# Mutations in a nanobody modelled against a pentapeptide repeat-containing protein

The target is a pentapeptide repeat-containing protein from Sar, possibly a single domain of it.

Target sequence: MAEGTFKKVNFKEAVLSKAYAKAADFEGADFSNAVVDRVSFDGSNLKGSIFSNAVLSGTSFVGADLTDSDFTDTYMGEFNLRELCKNPTLKGTNPVTQAPTKESAGCK

Starting nanobody, numbered sequentially along the chain: QVQLQESGGGLVQAGGSLRLSCAASGSDLSKRDNGWYRQAPGKQRELVAVINPRRNYYADSVKGRFTISRDNAKNTVYLQMDSLRPEDTAVYYCNAPPEGRKGNEYWGQGTQVTVSS

Predicted structure:
Amino acid sequence: MAEGTFKKVNFKEAVLSKAYAKAADFEGADFSNAVVDRVSFDGSNLKGSIFSNAVLSGTSFVGADLTDSDFTDTYMGEFNLRELCKNPTLKGTNPVTQAPTKESAGCK
Amino acid sequence: QVQLQESGGGLVQAGGSLRLSCAASGSDLSKRDNGWYRQAPGKQRELVAVINPRRNYYADSVKGRFTISRDNAKNTVYLQMDSLRPEDTAVYYCNAPPEGRKGNEYWGQGTQVTVSS
């Protein structure tokens, strides 16, 4: 998946454990209820992506564009959540789910 | 150095129960994700359960039968496995997933669980 184009792809309920997803285009992709543990999305375009109820244990978003994403009820540890909340693009509102991005992740 | 050591595996008849333990040294498990994975012969390693401070996750294949828990005083994570089926036969691994971009991932050596019919 690295450096690929996956705009609006339906990954609902997919099992993507340890996938290599750096610097790829996932704009609008739907990872609802997916198992996305130990994945690197570093440098990826995740604008408008949906991670509702996804398992994100050990998953990195360093340098990813998270504008308008939805992180409602994700499975993420406290360390990685703090790192997610520092991402300056974690803002906006998801156009499909209407989730407010920063609030959906549980950031303060 | 973080080290994880599993114990509690063994041979059990279908319908039986086992409790796996994962004792950690060099890291405080109370503040991070910990998980159990399993690998059956000829299959890829798969996620079974995760515990973290917010909530627990279970794979659909084990929901209602397996319970993950933690004893912070002993720095140990447990997997209680009830109503075992032959398809649960696998080597079970304890995992501490990476924290952040540069964090290391840690695995135990695995403990064999065999469920006879």

All structures and binding changes described here are computed predictions, not measurements.

Design 1. The binder's proline 53, which has no stable target contact, changes to lysine, and glycine 100, whose backbone hydrogen-bonds to the target's Asn80, changes to proline. Relative to the starting design, predicted binding improves. Pro100 rests against the target's Phe79, Asn80 and Glu83, while Lys53 grazes Glu78. Proline may stiffen CDR3 against this helical patch, and lysine suits an acidic neighbor, though neither effect is isolated. Both mutations are carried forward as the running best.

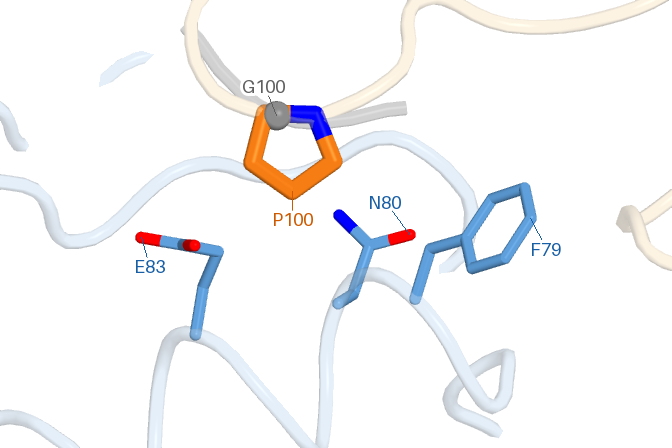
Glycine 100 to proline beside the target's Phe79, Asn80 and Glu83, with the old side chain gray, the new one orange and target residues blue. In every panel, a dashed line is a polar contact in that particular model; the description keeps to bonds found in a majority of the models.

Design 2. Arginine 54 changes to phenylalanine and proline 100 to leucine. The arginine hydrogen-bonds to the target's Met76 backbone and touches Leu81; the proline covers Phe79, Asn80 and Glu83. Predicted binding by this variant trails that of the running best by a wide margin. Phe54 meets the target's Glu78 and Leu81, but its ring cannot donate the hydrogen bond, and Leu100 makes no lasting contact. Either loss could be responsible.

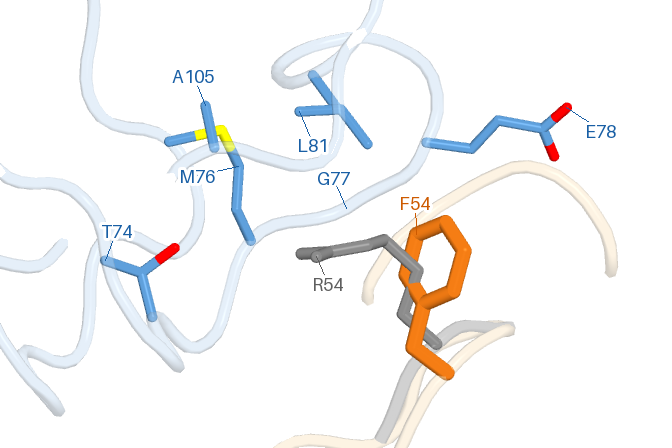
Arginine 54 to phenylalanine near the target's Met76, Glu78 and Leu81.

Design 3. Arginine 32 in CDR1, which brushes the target's Phe79, changes to alanine, and valine 50 in CDR2, which lies against its Ser57, changes to leucine. The pair renders the binder much less potent in predicted binding. Both new residues touch the same partners, but the binder's Arg54 loses Met76 and Leu81, and its Arg55 loses a hydrogen bond to Tyr75. The larger leucine may displace CDR2, although the alanine could also contribute.

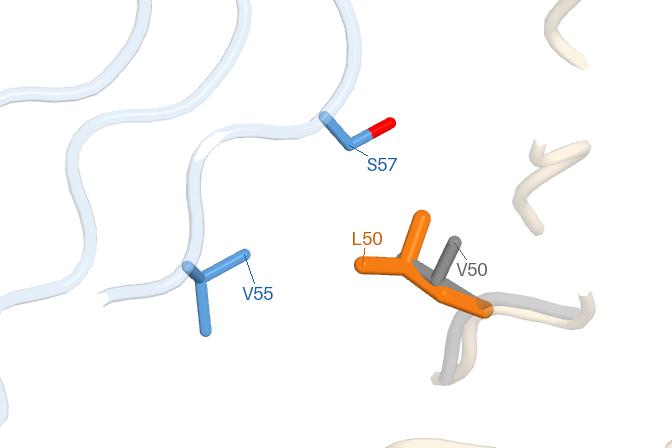
Valine 50 to leucine beside the target's Val55 and Ser57.

Design 4. Aspartate 33 changes to glycine and proline 97 to alanine. The aspartate hydrogen-bonds to the target's Ser57 and Gly77 backbone, and the proline touches Arg38 and Gly58. Carrying these mutations, the binder forms a predicted interaction weaker than that of the running best. It adopts a different pose, with Ala97 against the target's Tyr75 and Gly33 just reaching it. Trimming both side chains probably removes contacts that set the binder's orientation.

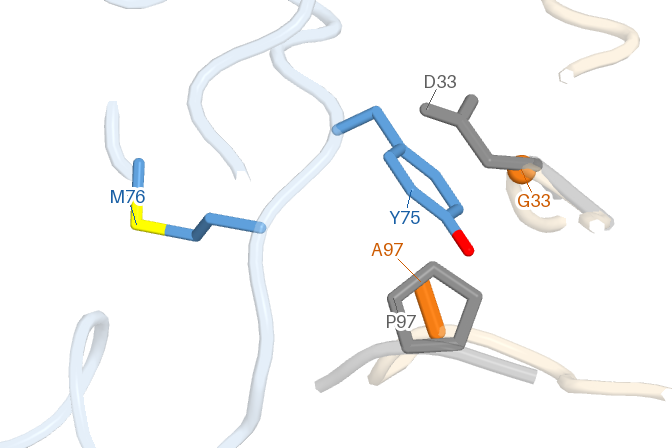
Aspartate 33 to glycine and proline 97 to alanine near the target's Tyr75 and Met76, with the old binder overlaid on the new pose.

Design 5. In CDR2, asparagine 52, which rests on the target's Gly77, changes to leucine, and arginine 54, which engages its Met76 and Leu81, changes to glutamate. Relative to the running best, predicted binding deteriorates sharply. The binder cannot be placed reliably, so new contacts are unknown. Plausibly, glutamate is repelled by the target's nearby Glu78, or leucine suits the exposed backbone less well than a polar amide.

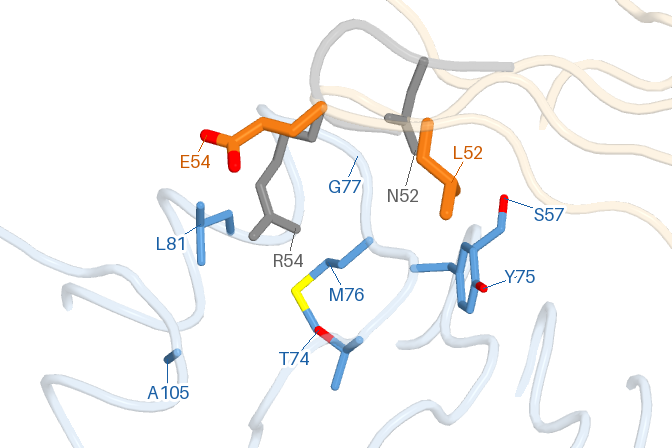
Arginine 54 to glutamate and asparagine 52 to leucine, overlaid on the earlier pose near the target's Met76, Gly77 and Leu81.

Design 6. Valine 50, against the target's Ser57, changes to serine, and proline 98, against its Arg38, changes to tyrosine. Predicted binding by this variant falls far behind that of the running best. No dependable pose emerges, so contacts cannot explain the result. Serine gives up nonpolar surface, and tyrosine adds bulk while freeing the CDR3 backbone; either might unsettle the fit.

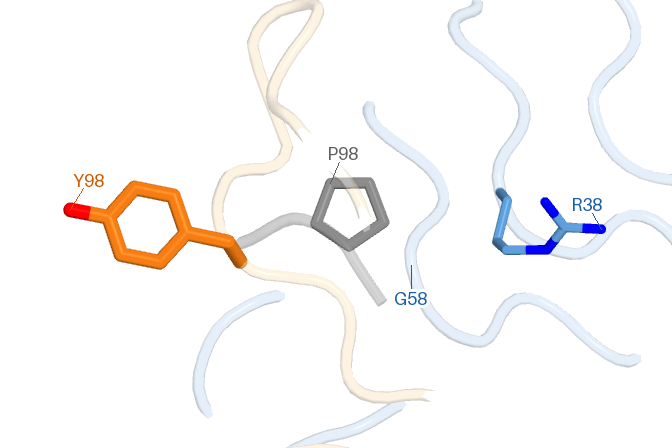
Proline 98 to tyrosine, overlaid on the earlier pose beside the target's Arg38 and Gly58.

Design 7. In CDR3, proline 97 changes to tyrosine and arginine 101 to glycine. The proline touches the target's Arg38 and Gly58, while the arginine touches Val62 and forms a salt bridge with Glu83. The pair renders the binder more potent in predicted binding. Tyr97 spans the target's Arg38, Ser57 and Gly58, and Gly101 only skims Ser60. A flat ring plausibly covers these small residues and the arginine well enough to offset the lost salt bridge, though glycine may also help. With both mutations carried forward, this becomes the running best.

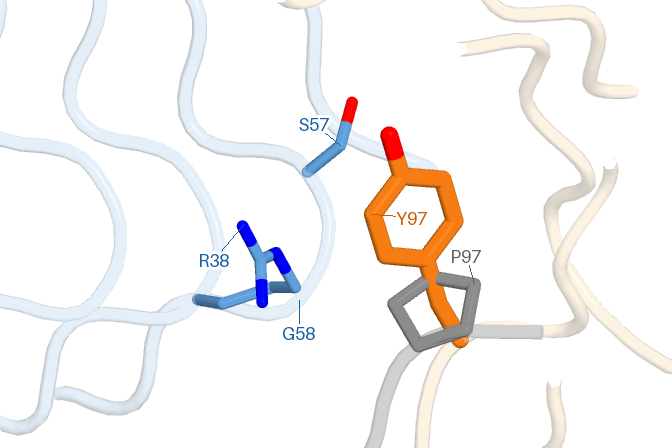
Proline 97 to tyrosine beside the target's Arg38, Ser57 and Gly58.

Design 8. Arginine 55 changes to tyrosine, and tyrosine 97 back to proline. The arginine forms a salt bridge with the target's Asp73 and hydrogen-bonds to its backbone and to Tyr75; the tyrosine covers Arg38, Ser57 and Gly58. Carrying these mutations, the binder forms a far weaker predicted interaction than the running best. Tyr55 hydrogen-bonds to the target's Tyr75 and Met76 backbone but leaves Asp73, and Pro97 retains only Arg38. The new bonds apparently cannot compensate for the lost charge pair and ring.

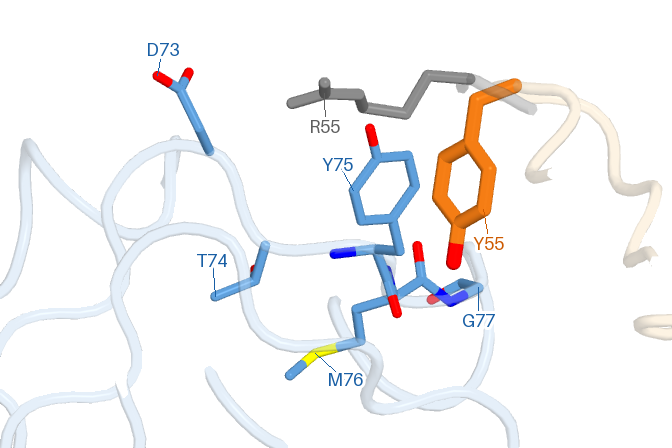
Arginine 55 to tyrosine near the target's Asp73, Tyr75 and Met76.

Design 9. Tyrosine 97, over the target's Arg38, Ser57 and Gly58, changes to asparagine, and glutamate 105, salt-bridged to its Lys18, changes to alanine. Relative to the running best, predicted binding deteriorates greatly. The binder's position becomes uncertain. Removing the ring and the negative charge together probably leaves CDR3 little hold on this basic part of the target.

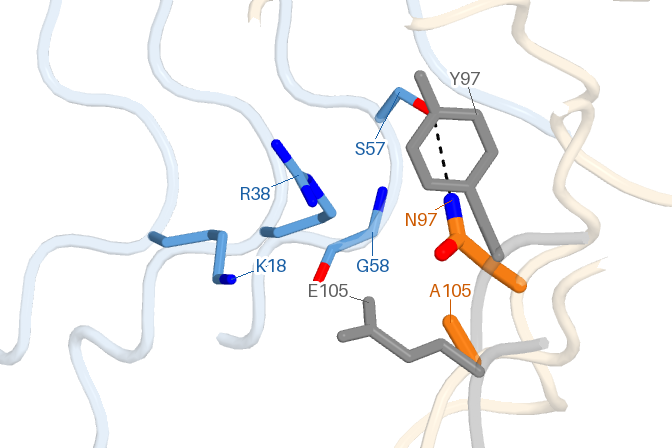
Tyrosine 97 to asparagine and glutamate 105 to alanine near the target's Lys18, Arg38, Ser57 and Gly58.

Design 10. Tyrosine 97, over the target's Arg38, Ser57 and Gly58, changes to phenylalanine, and glycine 101, marginally in contact with its Ser60, changes to proline. Predicted binding by this variant resembles that of the running best. Phe97 keeps the same partners, and Pro101 has no persistent contact. The ring therefore seems to matter more than its hydroxyl, and position 101 appears to need no contact of its own. The running best retains Tyr97 and Gly101.

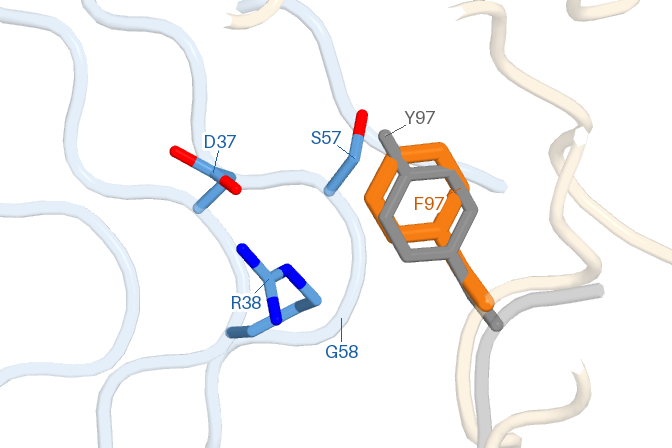
Tyrosine 97 to phenylalanine beside the target's Asp37, Arg38, Ser57 and Gly58.

Design 11. Serine 30, which has no regular target contact, and asparagine 52, which rests on the target's Gly77, both change to arginine. The pair renders the binder far less potent in predicted binding, and no trustworthy pose results. Arginine may be too large for the space beside Gly77, as leucine may have been in design 5, but neither design tests position 52 alone.

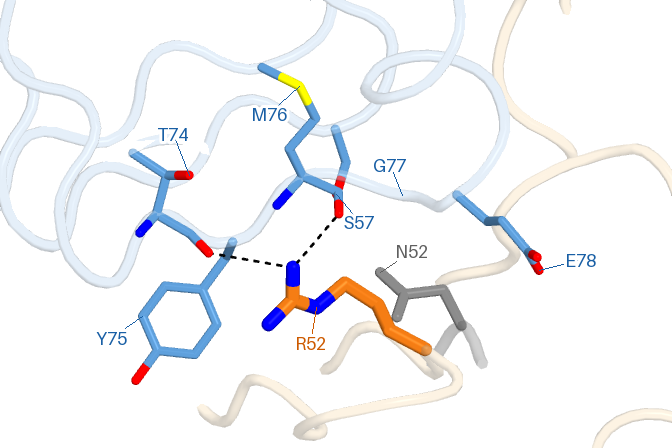
Asparagine 52 to arginine near the target's Met76, Gly77 and Glu78.

Design 12. Proline 100, against the target's Phe79, Asn80 and Glu83, changes to serine, and asparagine 104, which makes no sustained contact, changes to proline. Carrying these mutations, the binder forms a predicted interaction weaker than that of the running best. Ser100 keeps only Glu83, and Pro104 does not engage the target. The lost proline ring is a likely cause, although a new proline at 104 could also distort CDR3.

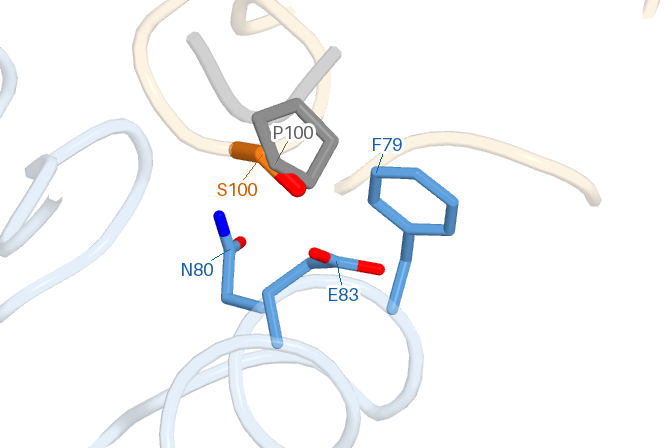
Proline 100 to serine beside the target's Phe79, Asn80 and Glu83.

Design 13. Lysine 31, which grazes the target's Phe79, changes to isoleucine, and tyrosine 97, over its Arg38, Ser57 and Gly58, changes to tryptophan. Relative to the running best, predicted binding deteriorates markedly. Ile31 settles against Phe79 and Trp97 keeps the tyrosine's partners, while the binder's Arg54 loses Glu78. These contacts do not explain so large a drop. Tryptophan may be too bulky, or the lysine's charge may matter near the acidic helix.

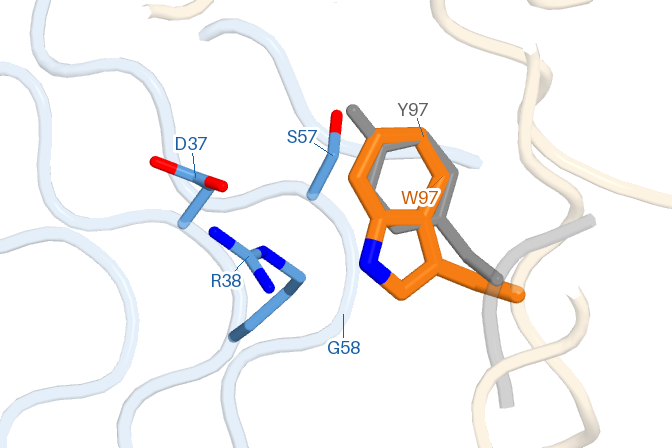
Tyrosine 97 to tryptophan beside the target's Asp37, Arg38, Ser57 and Gly58.

Design 14. Aspartate 33 changes to asparagine and proline 100 to phenylalanine. The aspartate hydrogen-bonds to the target's Gly77 backbone while lying close to the like-charged Glu78; the proline touches Phe79, Asn80 and Glu83. Predicted binding by this variant trails that of the running best badly, with no reliable placement of the binder. Any relief of charge repulsion is apparently outweighed, perhaps because phenylalanine lacks proline's compact shape and backbone constraint.

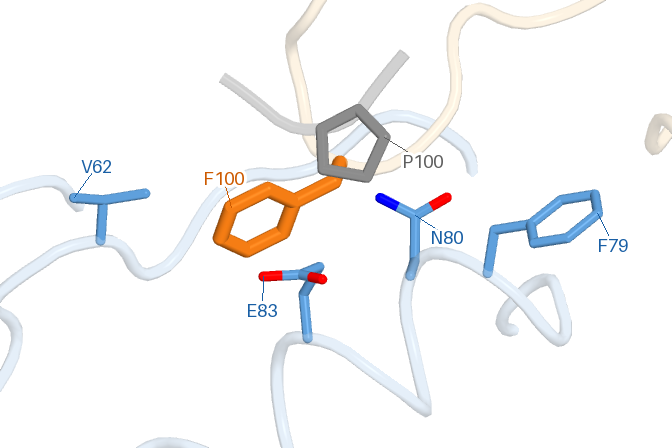
Proline 100 to phenylalanine near the target's Val62, Phe79, Asn80 and Glu83.

Design 15. Arginine 55, bonded to the target's Asp73 and Tyr75, changes to valine, and asparagine 56, which skims Tyr75, changes to tyrosine. The pair renders the binder much less potent in predicted binding. Val55 keeps only nonpolar contact with Tyr75, Tyr56 remains peripheral, and the binder's Arg54 loses Met76 and Glu78. As in design 8, the result suggests that Asp73 needs a long, positively charged partner.

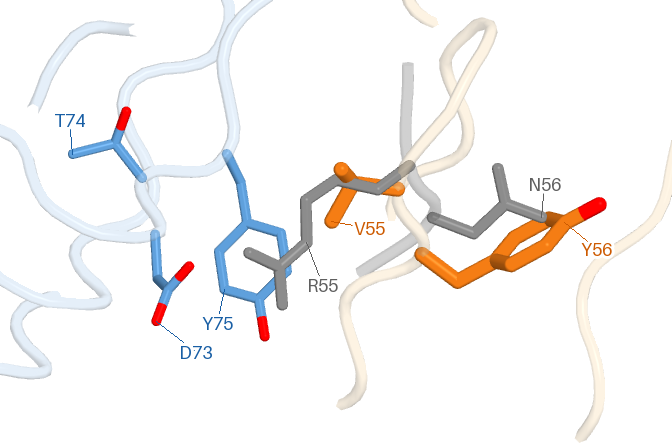
Arginine 55 to valine and asparagine 56 to tyrosine near the target's Asp73, Thr74 and Tyr75.

Design 16. Arginine 54, which hydrogen-bonds to the target's Met76 backbone and touches Glu78 and Leu81, changes to glutamate, and asparagine 56, at the edge of Tyr75, changes to threonine. Carrying these mutations, the binder forms a much weaker predicted interaction than the running best. Thr56 is as marginal as the asparagine, whereas Glu54 disengages, and the binder's Val50 and Asn52 lose their contacts too. Charge reversal beside the target's Glu78 is the likelier cause.

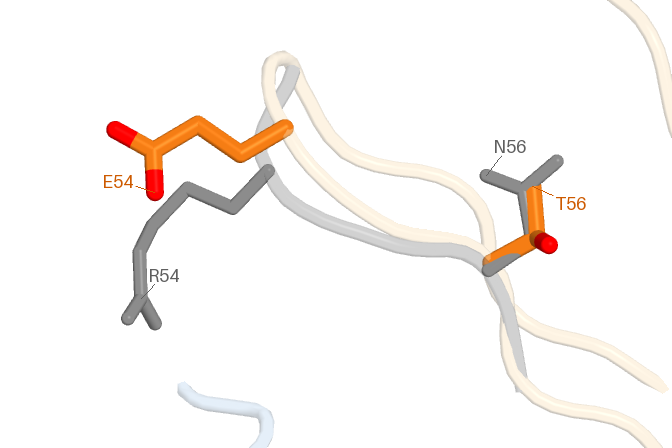
Arginine 54 to glutamate and asparagine 56 to threonine, with the old binder overlaid on the new pose and no target residue close enough to draw.

Design 17. Arginine 54, engaging the target's Met76, Glu78 and Leu81, and proline 100, against its Phe79, Asn80 and Glu83, both change to glutamate. Relative to the running best, predicted binding deteriorates steeply. Glu54 again holds no target contact, and Glu100 touches only the like-charged Glu83. Both mutations bring negative charge toward an acidic helix, which probably compounds the loss of the original contacts.

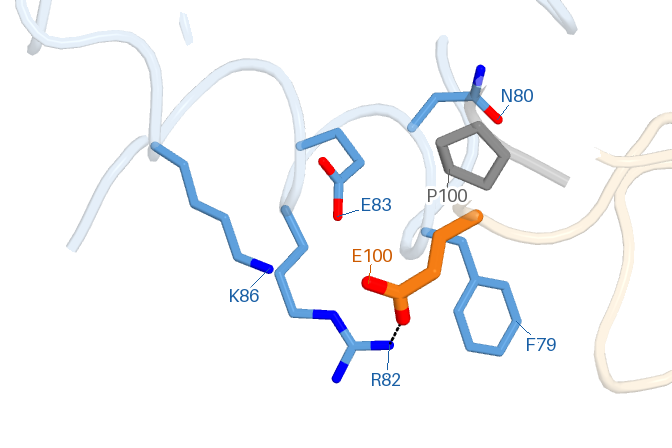
Proline 100 to glutamate near the target's Phe79, Asn80 and Glu83.

The best design overall is design 7, which differs from the start by Lys53, Tyr97, Pro100 and Gly101. Its predicted binding is far better than that of the starting nanobody, and its modelled interface is moderately confident.

Final sequence: QVQLQESGGGLVQAGGSLRLSCAASGSDLSKRDNGWYRQAPGKQRELVAVINKRRNYYADSVKGRFTISRDNAKNTVYLQMDSLRPEDTAVYYCNAYPEPGKGNEYWGQGTQVTVSS

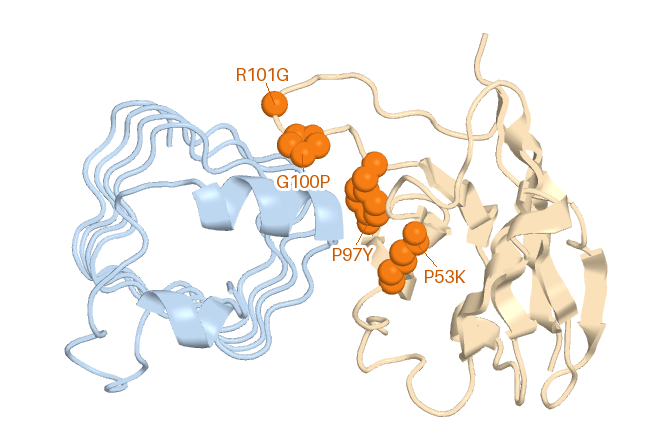
The final complex, with the target pale blue, the binder pale orange and side chains that differ from the start as orange spheres.

Because mutations are tested in pairs, preferences at single positions remain inferences. Along the target's Asp73 to Leu81 stretch, the predictions favor a positively charged CDR2 that donates hydrogen bonds: Arg55 for Asp73 and Tyr75, and Arg54 for the Met76 backbone, with Lys53 beside Glu78. They also favor keeping the binder's compact Asp33 and Asn52 at the target's Gly77, and Val50 at its Ser57. In CDR3, they favor tyrosine or phenylalanine at 97 over the target's Arg38, Ser57 and Gly58, and proline at 100 against its Phe79, Asn80 and Glu83. Position 101 accepts glycine or proline.

The binder's Glu105 pairs with the target's Lys18. Its Tyr37 and Trp107 meet Arg38, and its Tyr57 meets Val55 and Tyr75, although these aromatic residues are never varied. The predictions argue against acidic residues facing the target's Glu78 and Glu83, and against replacing Arg54, Arg55 or Pro100. They also suggest avoiding larger side chains at 50 and 52, and either a small residue or tryptophan at 97.